# Designing a nanobody against a Vibrio helix-turn-helix protein

The target is a helix-turn-helix domain-containing protein from the Vibrio harveyi group.

Target sequence: NGQMNEDKLLSFGDRVRKARAMHSPKLNQYQLAERAGLKQSTISRIEKGDFQGTAKLVELAAALNVSPIWLSTGEGDMKPQGGDEHSELQRLSHAVQRLGLNREQVEELVNQAIIIATKMI

Starting nanobody, numbered sequentially along the chain: QVQLVETGGGLVQAGGSLRLSCVASGGTSSIQRMGWFRQAPGKERDFVAGISISRGTTYYQDSVKGRFTISRDNAKNTVYLQMNSLKPEDTAVYYCKAIVRVPGSSFDDYSVWGRGTLVTVSS

Predicted structure:
Amino acid sequence: NGQMNEDKLLSFGDRVRKARAMHSPKLNQYQLAERAGLKQSTISRIEKGDFQGTAKLVELAAALNVSPIWLSTGEGDMKPQGGDEHSELQRLSHAVQRLGLNREQVEELVNQAIIIATKMI
Amino acid sequence: QVQLVETGGGLVQAGGSLRLSCVASGGTSSIQRMGWFRQAPGKERDFVAGISISRGTTYYQDSVKGRFTISRDNAKNTVYLQMNSLKPEDTAVYYCKAIVRVPGSSFDDYSVWGRGTLVTVSS
């Protein structure tokens, strides 16, 4: 649809700003920073395109209540996905459960997987 | 630093055609996607069309599908918007936009905008 197509022409910082604005009530940068465990100045830099780090993608997506894939690339649904659209990713989810990874380990795994996937395109 | 320059705007009668060009210069190898937005007087800037530079995939606002075509010439670092069957409601300043990857980053990017080119469609 038109909204998903426009998201592909937003920068990472623009998508952060959009996601904040779509909350009811709207999240300001200070509130987002608090929820994500970041400084407000870090949020401001991200939105301006001045930020040099991406280690907090999953945390930021969670704080914004959006899909990390949408946030990082503009692809897919903005809403967080409980499951995935690929059976292969379901296999990964099950493997993570069997390995007993804690939340921090899963977040790091996801961050690394997205980095790898971004490099493939 | 990436810079964008639009050309091809002008005055045209309803039903007519125009072709807009957007030439990118500076660090163009970092451009991931390009596209067009437009802003009519008193309105917000609206998405029109976009294209992935690497994949060539195109995407359009519903109101322009079938009438507008976005294309690229990577050798010239240029993106085109062919606008056919123009209507008075297409009157706007048309802006080129590029999404540019920050060097060394996996996720960070920034937007670059052109100065805009005016399209006026008379009835």

All structures and binding outcomes here are computed predictions, not measurements.

## The CDR3 loop

The first candidate changes K to H at position 97 and D to I at position 108, and the pair appears to impair predicted binding. In the starting design, the binder's K97 forms a salt bridge with target D14 and a hydrogen bond to the backbone of target L9, while D108 rests against target F51. The variant cannot be placed reliably on the target. Histidine is shorter than lysine and mostly uncharged, so a lost salt bridge is a plausible cause, but either substitution could be responsible. The starting sequence remains the working design.

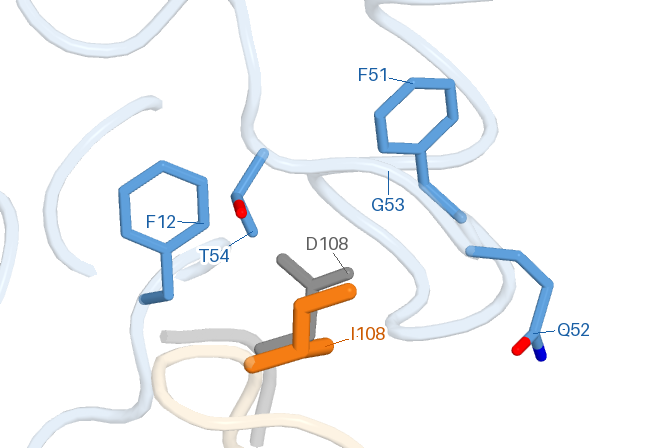
D to I at position 108, laid onto the earlier pose near target F12, F51 and Q52, with the old side chain gray, the new one orange and target residues blue. Each close-up shows one of several predicted models, with close polar atoms joined by dashes; a bond that most other predictions lack is treated as absent in the text.

With S to D at position 106 and S to N at position 111, the binder's predicted affinity falls. S106 normally lies against target I115, and S111 hydrogen-bonds to target D14. No dependable complex emerges for the variant. A carboxylate would be a poor neighbor for the greasy I115, whereas asparagine can still donate a hydrogen bond, though this pairing cannot separate the two effects. Neither substitution is kept.

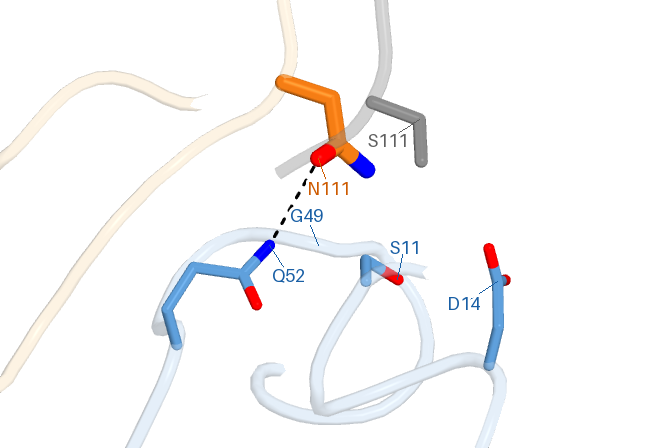
S to N at position 111, with target S11, D14, G49 and Q52.

Our calculations indicate that D to R at position 109 disfavors complex formation. The binder's D109 sits against target S11 and hydrogen-bonds to the backbone of F12, where a target helix begins. Exposed backbone NH groups at the start of a helix are natural partners for a short, negative side chain. Arginine is long and positive, which may explain why its binding mode is uncertain. D109 stays.

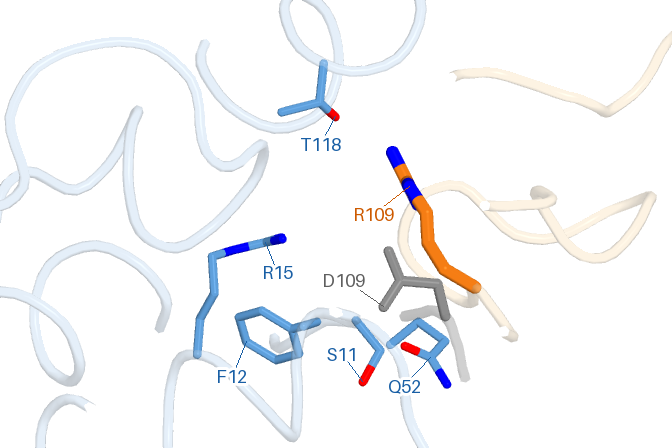
D to R at position 109, with target S11, F12 and R15.

Changing S to V at position 106 appears to have essentially no effect on predicted binding. Serine contacts target I115, and valine extends that contact to T118 and K119. A small hydrophobic side chain evidently fits here, but the wider contact brings no clear benefit, so the working design keeps its serine.

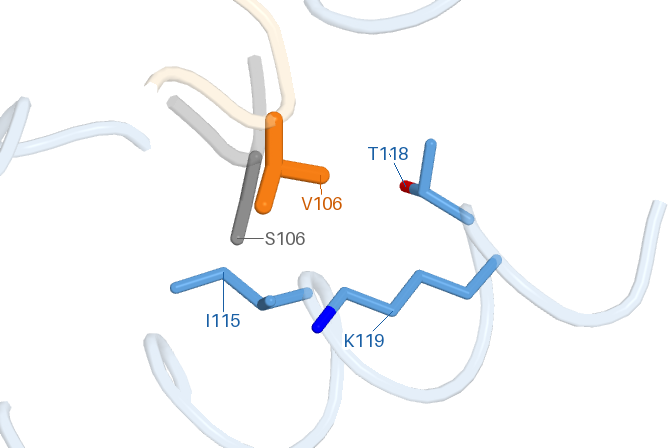
S to V at position 106, with target I115, T118 and K119.

Next door, with S to D at position 105, modelled affinity holds steady. S105 has no consistent partner, while the aspartate makes a salt bridge with target K119. The binder's S54 also gains a hydrogen bond to the backbone of target I121, and S106 loses its contact with I115. The gains and the loss may cancel, and salt bridges near solvent are often worth little. The substitution is not carried forward.

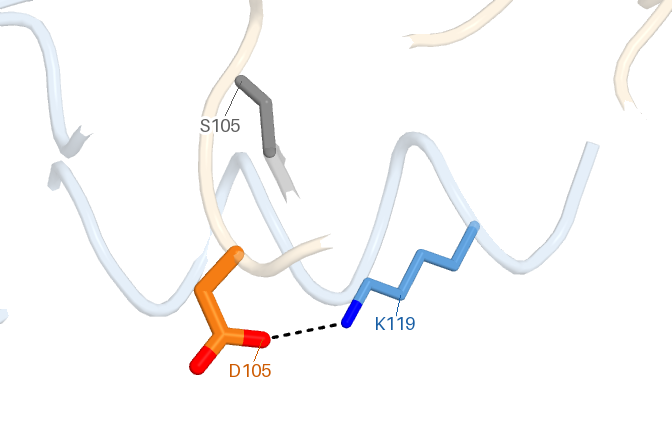
S to D at position 105 beside target K119, with the old binder laid onto the new pose.

## CDR1 and CDR2 around target L9

The calculations indicate that Y to F at position 59 favors complex formation. This CDR2 tyrosine lies against target N5 and K8, and phenylalanine keeps those contacts while also reaching L9. Removing the hydroxyl may let the ring settle more comfortably beside the leucine. The improvement comes even though S106 and F107, over in CDR3, lose contact with target I115. F59 enters the working design.

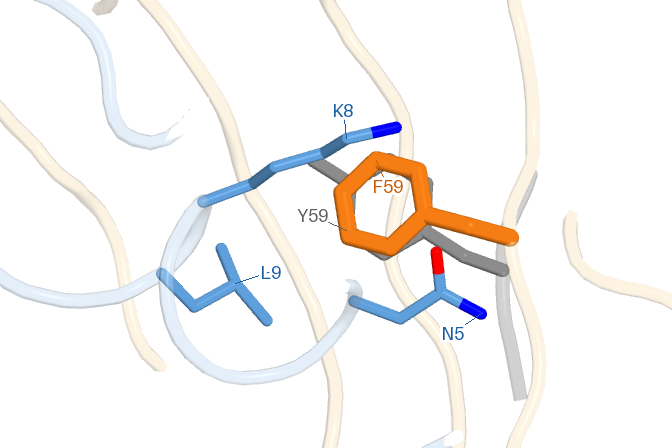
Y to F at position 59, with target N5, K8 and L9.

Replacing G with R at position 35 appears to impair predicted binding severely. This CDR1 glycine only grazes target L9, and with arginine the complex is no longer modelled convincingly. Target L9 is already surrounded by the binder's F37, F47, F59 and I99, so the glycine probably leaves room that the leucine needs. A long, charged side chain would crowd that hydrophobic pocket. G35 stays.

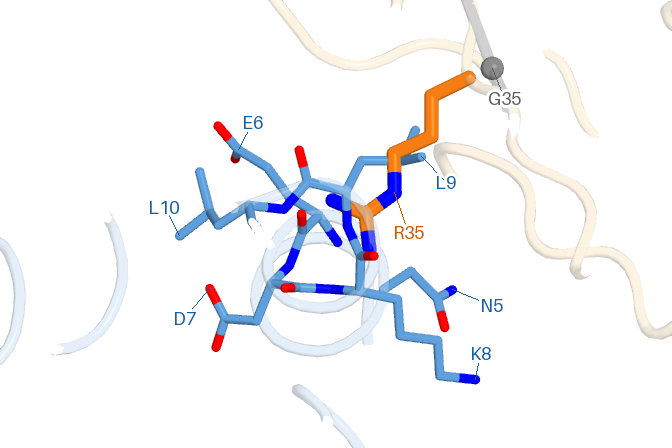
G to R at position 35, laid onto the earlier pose near target E6, K8 and L9.

When the binder goes from F to G at position 59, its predicted affinity stays about the same. The ring's contacts with target N5, K8 and L9 disappear, and glycine merely brushes Q3 and M4. Other binder residues pick up contacts: R33 meets target M4, T57 hydrogen-bonds to the backbone of G2, and F107 returns to I115. These rearrangements may make up for the missing ring, so an aromatic residue does not seem essential here. With no gain, the working design retains F59.

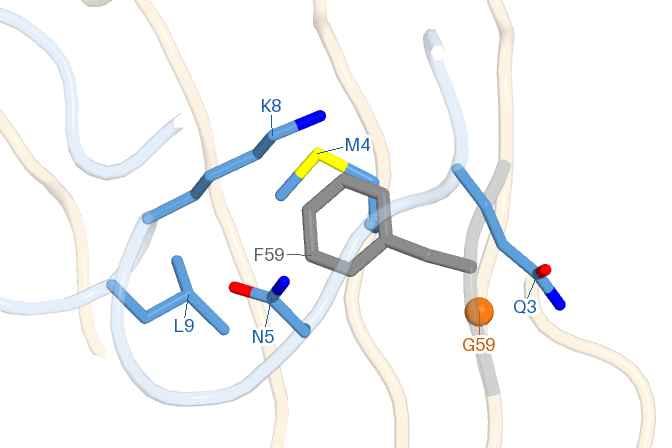
F to G at position 59, with target Q3, M4, N5, K8 and L9.

Combining G to M at position 50 with F to Q at position 59 strongly disfavors complex formation in the calculations. G50, in CDR2, is another glycine in light contact with target L9, and F59 covers N5, K8 and L9. The variant finds no trustworthy position on the target. Since position 59 can lose its ring without penalty, crowding by methionine is an attractive explanation, but the glutamine is not tested alone and may contribute. Both are discarded.

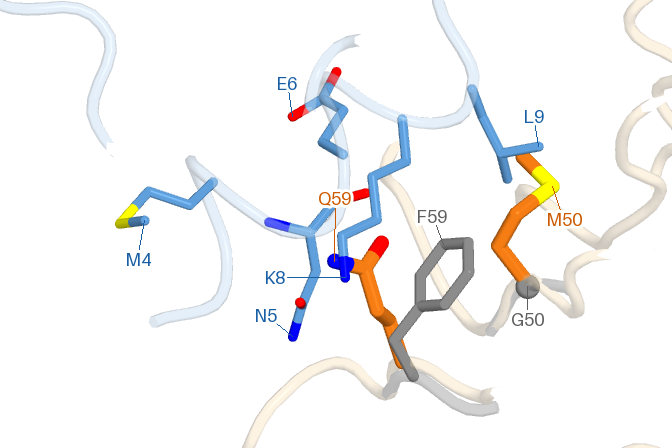
G to M at position 50 and F to Q at position 59, laid onto the earlier pose near target N5, K8 and L9.

## Around target F12 and the G49–Q52 loop

Substituting D with F at position 109 appears to do major harm to predicted binding. The aspartate touches target S11 and hydrogen-bonds to the backbone of F12, while the phenylalanine variant has no well-defined bound arrangement. Like arginine, phenylalanine is bulky and has no side-chain hydrogen-bond acceptor. Both results suggest that this site needs a compact polar partner, despite the aromatic target residue beside it. The working design is unchanged.

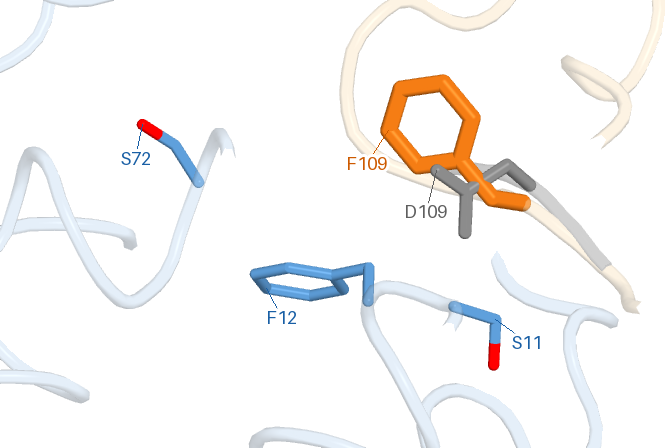
D to F at position 109, laid onto the earlier pose near target S11, F12 and S72.

With G to R at position 35 and D to L at position 108, computed affinity drops sharply. In the working design, G35 just reaches target L9, and D108 makes only glancing contact with target F51 and Q52. The variant's placement is unreliable. Arginine at 35 causes a large loss by itself, so this candidate says little about leucine at 108. Neither is kept.

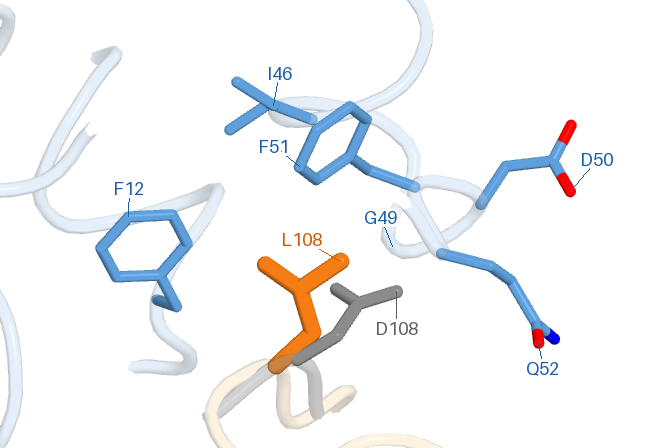
D to L at position 108, laid onto the earlier pose near target F12, I46, F51 and Q52.

Our calculations indicate that P to R at position 103 is neutral toward complex formation. Both proline and arginine only skim target Q52, and the binder's F107 regains its contact with target I115 without a clear payoff. Tolerance of such different side chains suggests that this CDR3 position faces mostly solvent. P103 stays.

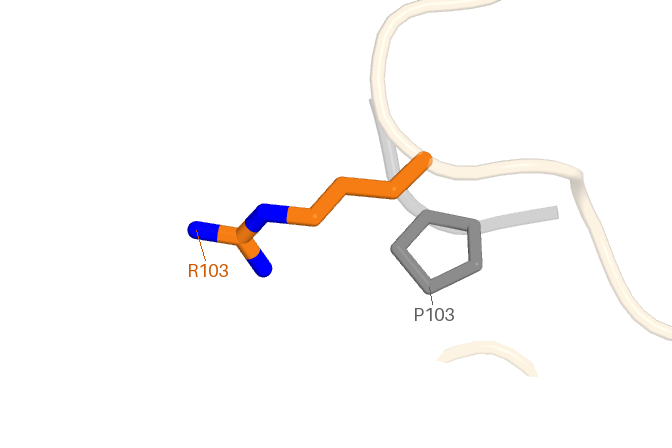
P to R at position 103, with no target residue close enough to be drawn.

Changing V to R at position 102 together with S to N at position 111 appears to improve predicted binding. V102 hardly reaches target G49 and Q52, whereas the longer arginine hydrogen-bonds to the backbone of G49. N111 preserves the hydrogen bond that serine makes to target D14. Elsewhere, F107 regains target I115 and F59 loses target L9.

The new backbone bond is a plausible source of the gain, but neither substitution is isolated. Asparagine is at least acceptable at 111 in this setting, which shifts suspicion for the earlier paired loss toward aspartate at 106. R102 and N111 both join the working design.

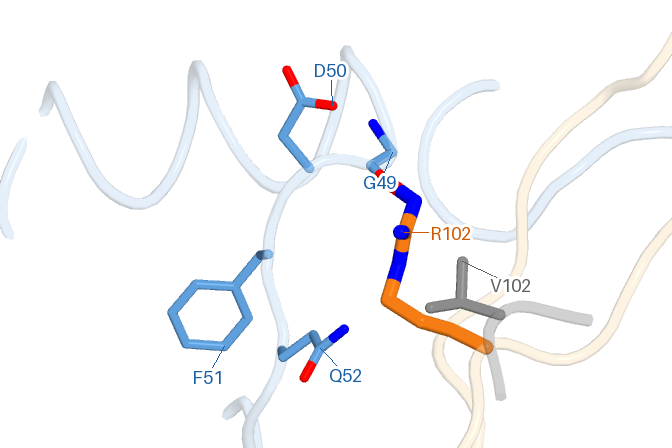
V to R at position 102, with target G49, D50, F51 and Q52.

With D to M at position 108 alone, the binder's predicted affinity rises. The aspartate sits at the fringe of target F51 and Q52, while methionine nestles against target F12 and I46. A flexible, nonpolar side chain suits these hydrophobic residues, and it probably also spares the cost of partly burying a charge. Isoleucine and leucine appear here only alongside other substitutions, so we cannot say that methionine is special. M108 is carried forward.

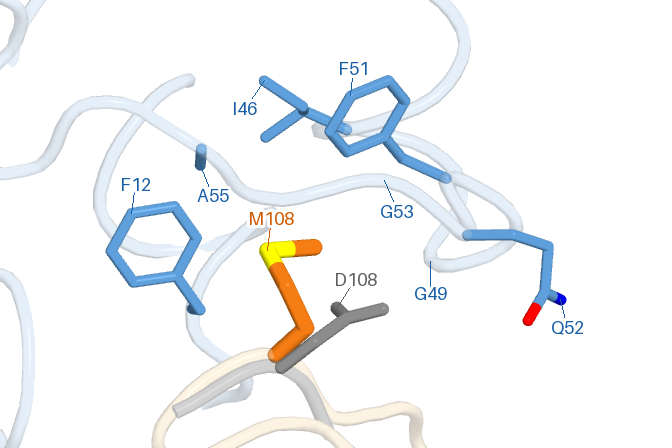
D to M at position 108, with target F12, I46, F51 and Q52.

The calculations indicate that R to Q at position 55 with D to N at position 109 heavily disfavors complex formation. R55, in CDR2, lies against target I121, while D109 contacts target S11 and F12 and hydrogen-bonds to the F12 backbone. The variant yields no credible bound structure. Asparagine nearly matches aspartate in shape, so the loss hints that the negative charge matters, although shortening R55 could also be to blame. Both original residues stay.

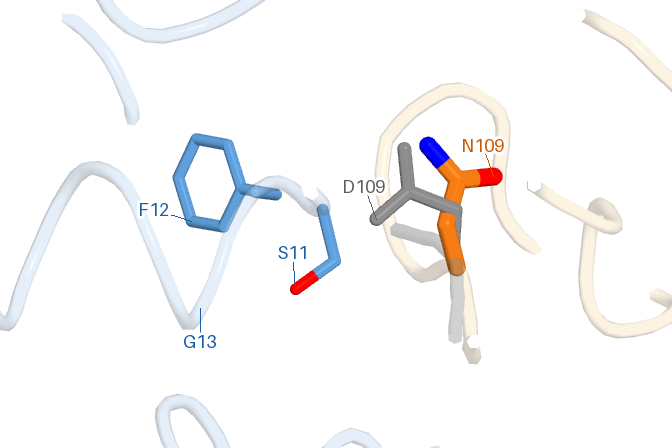
D to N at position 109, laid onto the earlier pose near target S11, F12 and G13.

## The interface as a whole

The best design carries Y to F at position 59, V to R at position 102, D to M at position 108 and S to N at position 111. It is predicted to bind far better than the starting nanobody, and its interface is modelled with confidence.

Final sequence: QVQLVETGGGLVQAGGSLRLSCVASGGTSSIQRMGWFRQAPGKERDFVAGISISRGTTFYQDSVKGRFTISRDNAKNTVYLQMNSLKPEDTAVYYCKAIVRRPGSSFMDYNVWGRGTLVTVSS

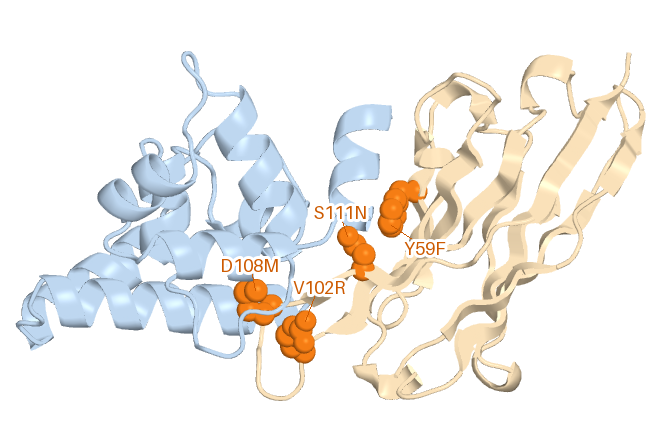
The final complex, with the target pale blue, the binder pale orange and side chains that differ from the start as orange spheres.

The predictions favor a hydrophobic cradle for target L9, built from the binder's F37, F47 and I99, with glycines at 35 and 50 apparently leaving space. At position 59, beside target N5 and K8, phenylalanine fares better than tyrosine, though glycine does about as well as phenylalanine. A second nonpolar patch, formed by target F12, I46, A55 and L57, is covered by the binder's F107 and M108.

Around these patches, the predictions favor well-placed polar groups on the binder: aspartate at 109 for the F12 backbone, lysine at 97 for D14 and the L9 backbone, a small hydrogen-bond donor at 111 for D14, and arginine at 102 to reach the G49 backbone. Support for the last three comes from contacts and paired substitutions, so it is less direct.

The clearest things to avoid are arginine at 35 and bulky replacements for D109. Methionine at 50, histidine at 97 and aspartate at 106 are suspect, though each is tested only in a pair. Positions 103 and 105 tolerate the substitutions tried, as 106 tolerates valine, but none of these brings a predicted gain.